# Designing a minibinder against a Deinococcus N-acetyltransferase

The target was an N-acetyltransferase from Deinococcus.

Target sequence: MTHPIHLARPDCAAELLALQRLCFQSESDLIGGRPIPPLTQTLQSMEEDLKHQTVLLIQDISGRIVGSVRAFLKAGTCHVGRLMVHPDLQGKGLGRALMQAIEQHFPHAERYELFTGKVSTRNIALYQKLGYSIFKEQDVAEDVTLVFMEKPGLQAAL

Starting binder: MKEFDSHEEIVEYYREKLEKRGELTESSILALRDAFDYAIKNGLSLKELSFYFRYAFLFLFGEFDE

Predicted complex (target, then binder):
């Protein structure tokens, strides 16, 4: 199924924040409701991110933003983050489509890197299916660990 | 874990880490301010704010130097 994916414009910031708060609530719930940066980001901060990162989005038929991902390139590594799909549309391939699209926006990256909570087993499974492997873990607290995952750049053995 | 005596001490600790890395930018300053304002508005404990900043720092840089 084809999902038209667009670059976000600066005027998408408020709608992206609304989706972000909706999507990352479950991540916070998994760690006892503790606040995490995606839940507390302000409009001004999101506007800065839109200026300096590549942000992709999916809209539904009514034009509502229902998925997003963003990334930036630093020292050969494409840092991918904030993958989000509206909860009502999860399990329909939108996350995979967004990840593939953001990687294609950085076809010359030497590697792709991301992280997620160790307890976010659905996210980890998605990234593993896309070719990512865990390469380190970092404790944030006694009961909260982030896993960092990487994938080699898209250049094939060609 | 490092222990702190105030919310302001936590913010200053992380501001200094950003400055030492050359990462004290408009974006990171906004993030520090937003986190502090959120913590005060919502009554976050020192432990909760320390958790938040450690999470955010690992989020941005993939490593944490004590």
């Amino acid at each position: 199924m084809t999902h038209p994916i667009h670059l976000a414009r600066p005027d998408c910031a408020a709608e992206l924040l609304a989706l972000q708060r909706l999507c990352f609530q479950s991540e916070s719930d998994l760690i006892g409701g503790r606040p995490i940066p995606p839940l507390t980001q302000t409009l001004q901060s999101m506007e800065e991110d839109l200026k300096h990162q590549t942000v992709l989005l999916i809209q539904d038929i009514s034009g509502r933003i229902v998925g997003s991902v963003r990334a930036f390139l630093k020292a050969g590594t494409c840092h991918v983050g904030r993958l989000m799909v509206h909860p009502d549309l999860q399990g329909k391939g939108l996350g995979r489509a967004l990840m593939q699209a953001i990687e294609q926006h950085f076809p010359h990256a030497e590697r792709y890197e991301l992280f997620t909570g160790k307890v976010s087993t659905r996210n980890i499974a998605l990234y593993q299916k896309l070719g990512y492997s865990i390469f380190k873990e970092q404790d944030v607290a006694e009961d909260v660990t982030l896993v960092f995952m990487e994938k080699p750049g898209l250049q094939a053995a060609l | 874990m490092k222990e702190f005596d105030s919310h302001e001490e936590i913010v200053e600790y992380y501001r200094e880490k950003l400055e030492k890395r050359g990462e004290l930018t408009e974006s990171s300053i906004l993030a520090l301010r937003d986190a502090f304002d959120y913590a005060i508005k919502n009554g976050l404990s020192l432990k909760e704010l320390s958790f938040y900043f450690r999470y955010a720092f690992l989020f941005l840089f993939g490593e944490f130097d004590e």

All structures and outcomes here were computed rather than measured, so every effect on binding is a prediction.

## Helix 3 and its flanking loops

The first design changed the binder's L to V at position 44 and G to L at position 62. L44 had rested on target P35, and G62's backbone had hydrogen-bonded to target K136. It ranked worse than the starting baseline. No reliable pose emerged; losing glycine's flexibility may have strained the loop, but either mutation could have been responsible.

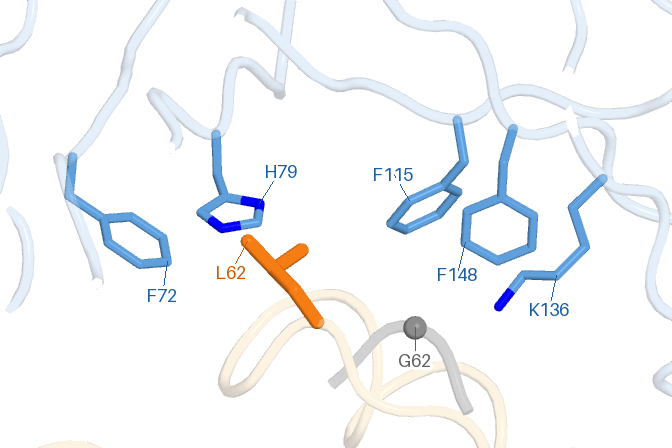
G to L at position 62 near target F115, K136 and F148, with the old side chain gray, the new one orange and target residues blue. Here and below, any dashes link polar atoms that lie close in one sampled model; the text follows the consensus of the predictions, so the two can differ.

Next came Y to K at position 52 and R to F at position 54. Y52 had lain against target I36, P37 and T40, hydrogen-bonding to T40, while R54 had touched target V140 and hydrogen-bonded to D139's backbone. The calculation disfavored the pair. Its placement was uncertain, perhaps because lysine brought charge to a nonpolar patch or phenylalanine could not replace arginine's hydrogen bond.

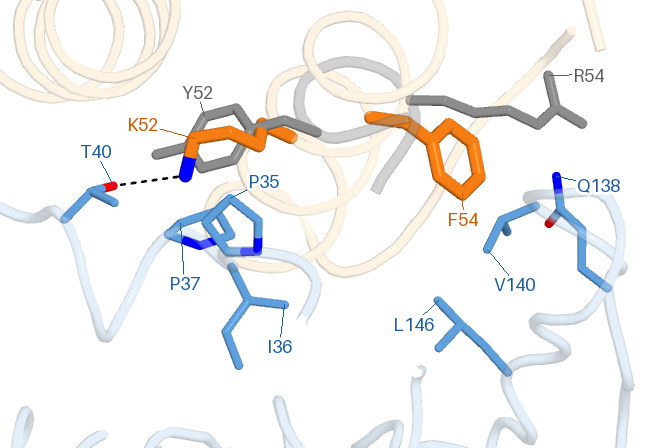
Y to K at position 52 and R to F at position 54, with target I36, P37, T40 and V140.

Y to L at position 52 then replaced the same tyrosine on its own. The predicted gain was large, and this became the baseline. Leucine gave up the hydrogen bond and packed against target P35, I36 and T40. On helix 2, binder L30 reached target E48, and D34 met target Q41 and T42's backbone. The smaller side chain probably let both helices settle against the target.

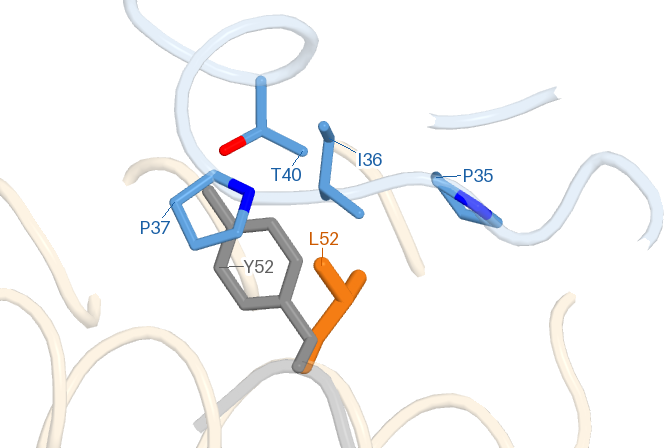
Y to L at position 52, with target P35, I36, P37 and T40.

F to Q at position 59 came with F to Y at position 64. F59 had contacted target P38, R82 and F115, whereas F64 only grazed target Q138. The design ranked far worse. It had no dependable pose; F59's greater involvement made it the likelier cause, though that remained untested.

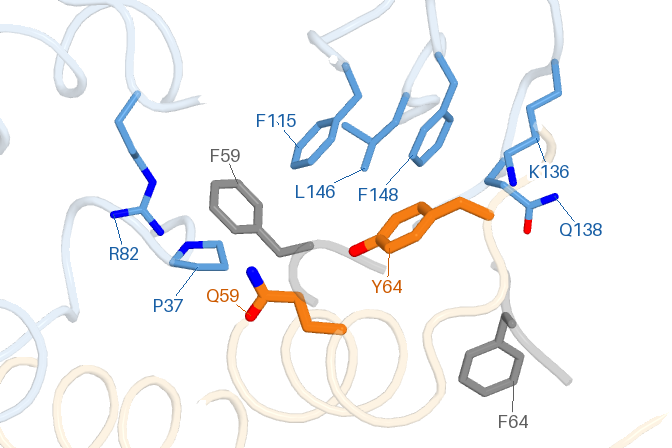
F to Q at position 59 and F to Y at position 64, overlaid on the earlier pose with target R82, F115 and Q138.

Another design combined L to F at position 52 with L to E at position 58. L52 had covered target P35, I36 and T40, and L58 target Q138, V140 and L146. A large predicted loss followed. The binder could not be placed confidently, possibly because a ring crowded position 52 again or a carboxylate faced nonpolar target strands.

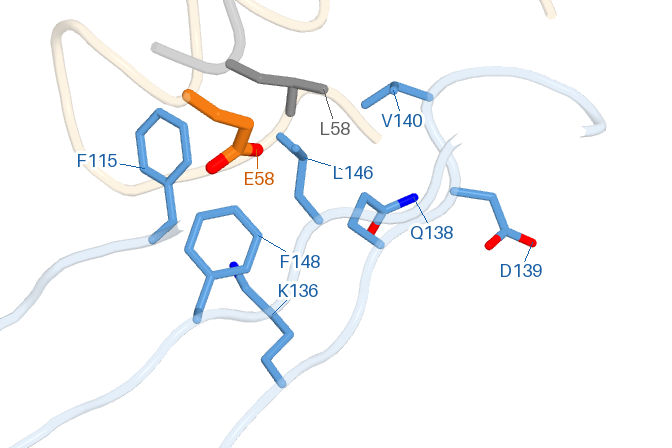
L to E at position 58, with target Q138, V140 and L146.

## Helix 2 and neighboring loops

Y to A at position 38 removed a binder ring that had leaned on target P35 and T40. The modelled interaction got much weaker. Alanine kept only T40, and renewed contact between binder L44 and target P35 did not compensate. The ring apparently supplied important packing.

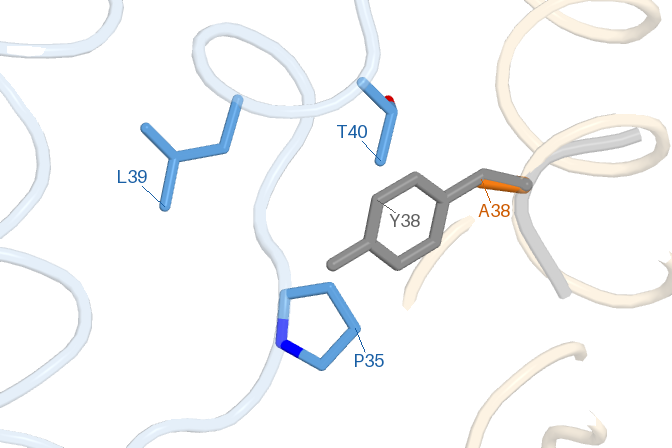
Y to A at position 38, with target P35, L39 and T40.

L to F at position 30 was paired with L to E at position 44. L30 had touched target Q44 and E48, while L44 only brushed target P35. This ranked worse. F30 added target S45, E44 remained peripheral, and the binder's own E48 formed a salt bridge with target R34. These contacts did not explain the loss.

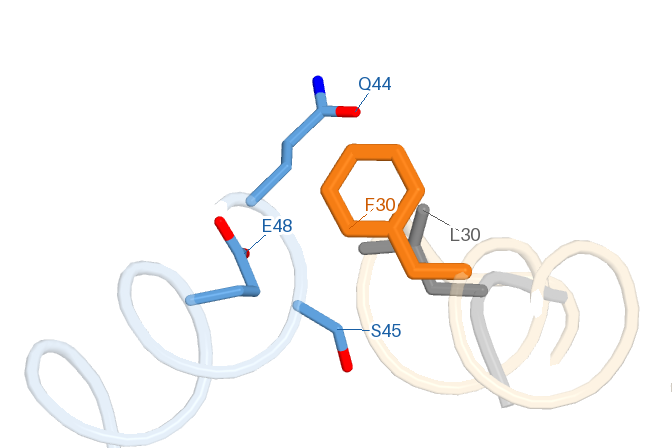
L to F at position 30, with target Q44, S45 and E48.

E to D at position 23 shortened a binder loop residue that had formed a salt bridge with target K74. The mutation was predicted to be tolerated, with little change, and the baseline stayed. Aspartate scarcely reached K74, suggesting that the bridge contributed little.

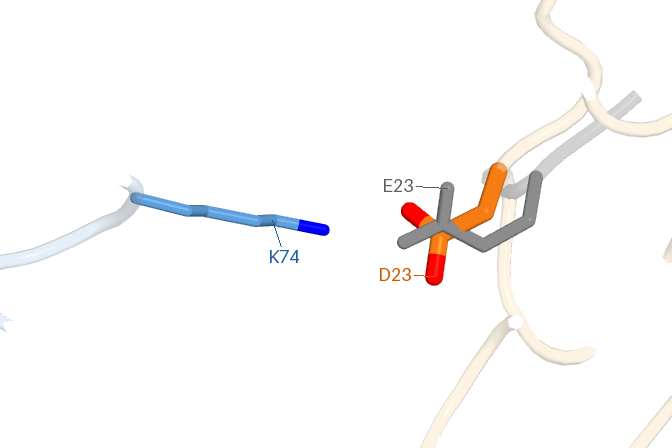
E to D at position 23, with target K74.

The next design took E to D at position 26 and R to S at position 54. E26 had sat against the like-charged target E48; R54 had held target D139's backbone and V140. The calculation strongly disfavored it. D26 preserved the repulsion, while S54 lost the hydrogen bond and most of its packing, making the arginine's removal the more plausible cause.

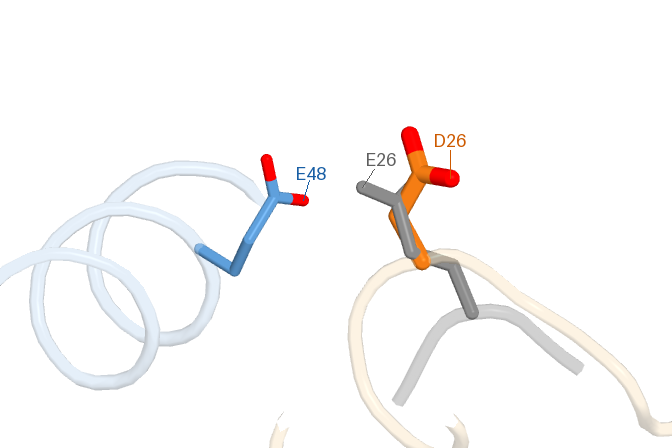
E to D at position 26, with target E48.

## The hydrophobic center and its rim

Y to W at position 55 accompanied F to E at position 59. Y55 had packed against target I36, P37, V140 and L146, and F59 against target P38, R82 and F115. The pair was predicted to be advantageous and became the baseline. Tryptophan additionally reached target I31 and V144, while glutamate touched target P37 and F115 and formed a salt bridge with R82. Broader packing and charge pairing could each have helped; the latter was unavailable to the earlier glutamine.

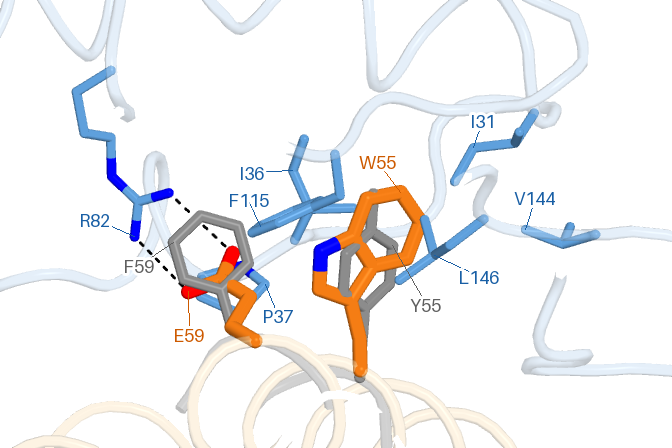
Y to W at position 55 and F to E at position 59, with target I31, I36, R82, F115 and V144.

E to Q at position 26 and L to Q at position 30 altered binder residues that had both touched target E48, with L30 also meeting Q44 and S45. The ranking was essentially unchanged, and neither was kept. Both glutamines lacked lasting contacts, and binder D34 lost target Q41 and T42. Relieved repulsion may have offset lost packing.

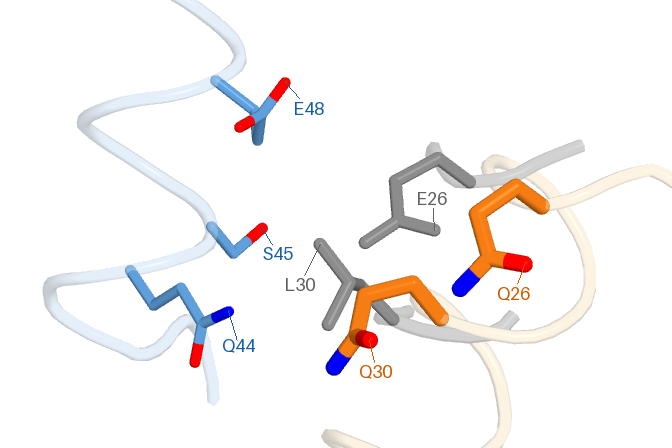
E to Q at position 26 and L to Q at position 30, with target Q44, S45 and E48.

## Along the target's strands

L to A at position 58 was tried with E to R at position 63. L58 had rested on target Q138 and L146; E63 had skimmed target K136 and Q138. The result was a predicted loss. A58 contacted target F148 instead, R63 met target F135, and binder W55 exchanged target I31 and V140 for F115. Alanine may have left the site underfilled.

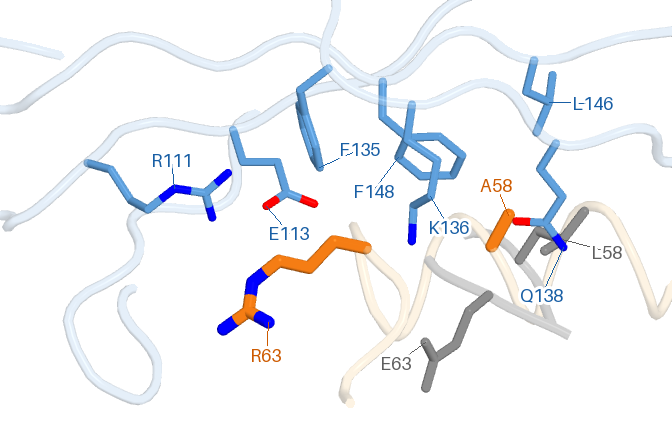
L to A at position 58 and E to R at position 63, with target F135, Q138, L146 and F148.

L to Y at position 60 changed a binder residue with no persistent target contact. The modelled interaction got weaker. Tyrosine only grazed target F72, while binder W55 traded target I31 and V144 for F115. An indirect effect on the helix was possible, but the contacts gave no clear explanation.

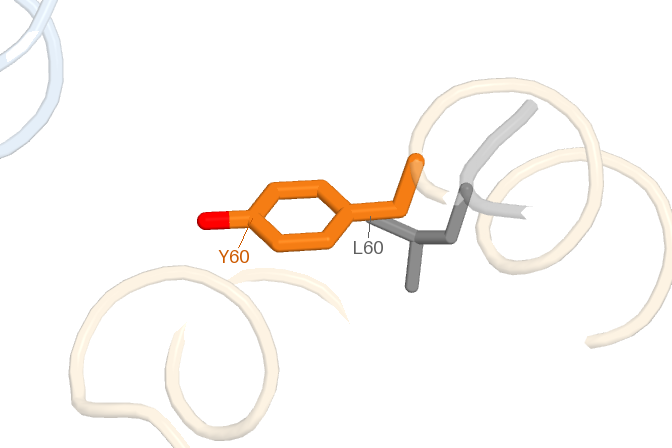
L to Y at position 60, with no target residue close enough to draw.

L to K at position 58 came with F to T at position 64, replacing the leucine on target Q138 and L146 and the phenylalanine just touching Q138. The design ranked worse. K58 and T64's backbone both hydrogen-bonded to Q138, yet lysine also lay against target V140 and L146, where partly burying a charge may have been costly.

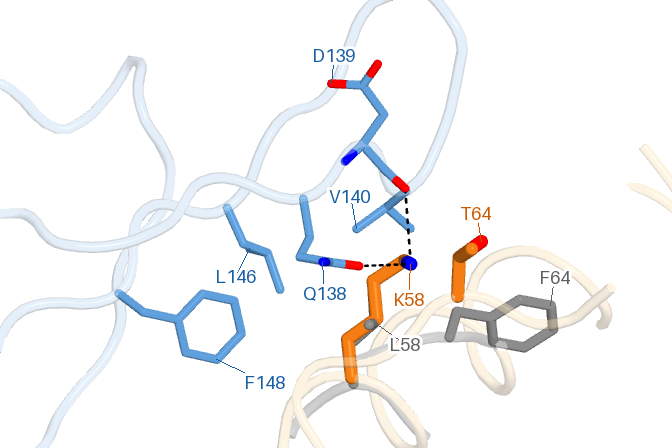
L to K at position 58 and F to T at position 64, with target Q138, V140 and L146.

E to K at position 23 and L to M at position 58 replaced the binder's salt bridge to target K74 and that same leucine. The combination was predicted to be damaging. Methionine kept leucine's contacts and added target V140, but K23 put a positive charge beside K74. Repulsion or methionine's greater flexibility could have accounted for the loss.

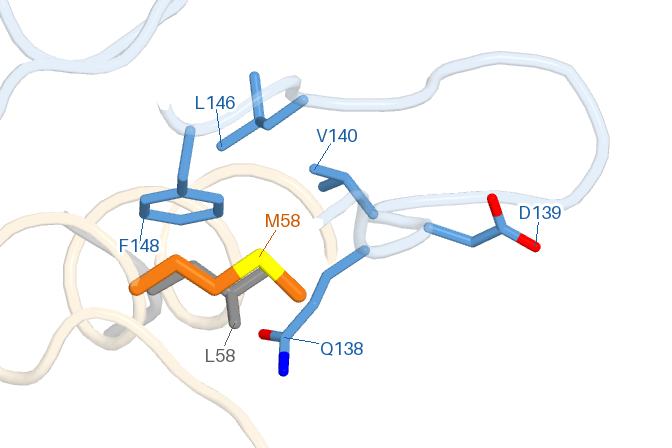
L to M at position 58, with target Q138, V140 and L146.

## The edges of the interface

E to R at position 26 was combined with F to G at position 61. E26 had faced target E48, and F61 had made no lasting target contact. The calculation favored this design, making it the baseline. R26 formed a salt bridge with target E48, and G61's backbone hydrogen-bonded to target K74. Turning repulsion into attraction probably helped, although glycine's contribution could not be separated.

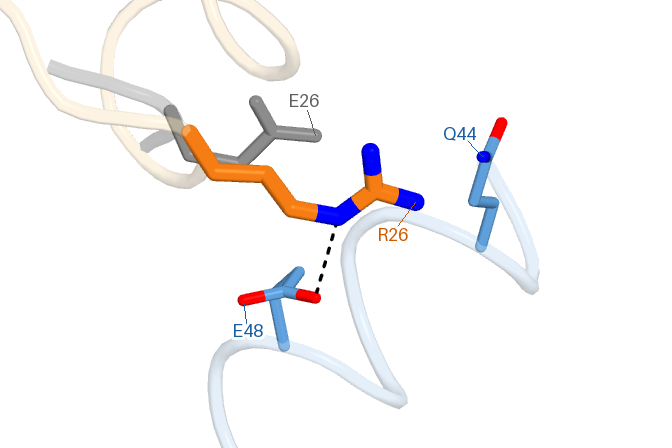
E to R at position 26, with target Q44 and E48.

M to L at position 1 came with S to T at position 6. M1 had touched target V140 and A141, while S6 had no stable target contact. The design ranked about the same and was not kept. Leucine added target D139 and threonine stayed uninvolved, as might be expected of conservative peripheral mutations.

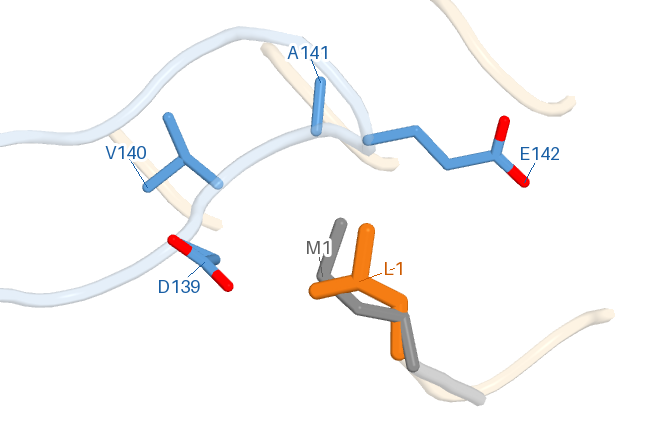
M to L at position 1, with target D139, V140 and A141.

## What the target wants

The best design carried R26, L52, W55, E59 and G61. It ranked far better than the start, with a confidently predicted interface.

Final binder: MKEFDSHEEIVEYYREKLEKRGELTRSSILALRDAFDYAIKNGLSLKELSFLFRWAFLELGGEFDE

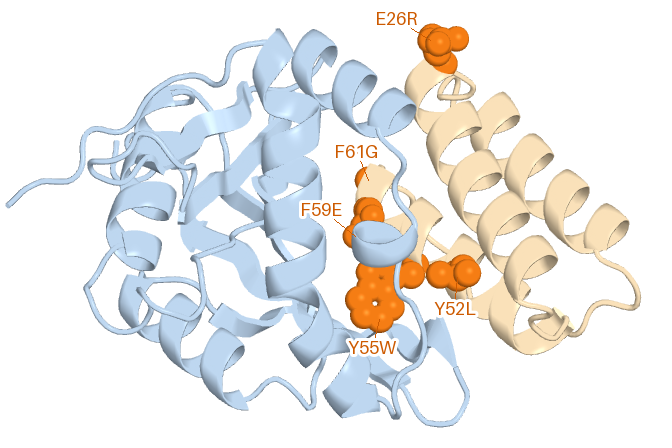
The final complex, with the target pale blue, the binder pale orange and side chains differing from the start as orange spheres.

The predictions favored a hydrophobic center on binder helix 3: tryptophan at 55 across target I36, P37, F115, V140 and L146, flanked by F51, which was never varied, and L58. The clearest single-mutation evidence supported leucine over tyrosine at 52 and tyrosine over alanine at 38, both beside the target's P35 to T40 stretch.

Around that center, the favored designs matched charges, with binder R26 opposite target E48 and binder E59 opposite target R82. They also had binder R54 and D34 hydrogen-bonding to the target's backbone, and glycine at 61. Support for these choices came from paired mutations or contacts alone.

The calculations argued against a small residue at 38 and tyrosine at 60 and, less directly, against a ring at 52, lysine at 23 or replacing R54 or L58. Extra contacts alone did not guarantee a predicted gain.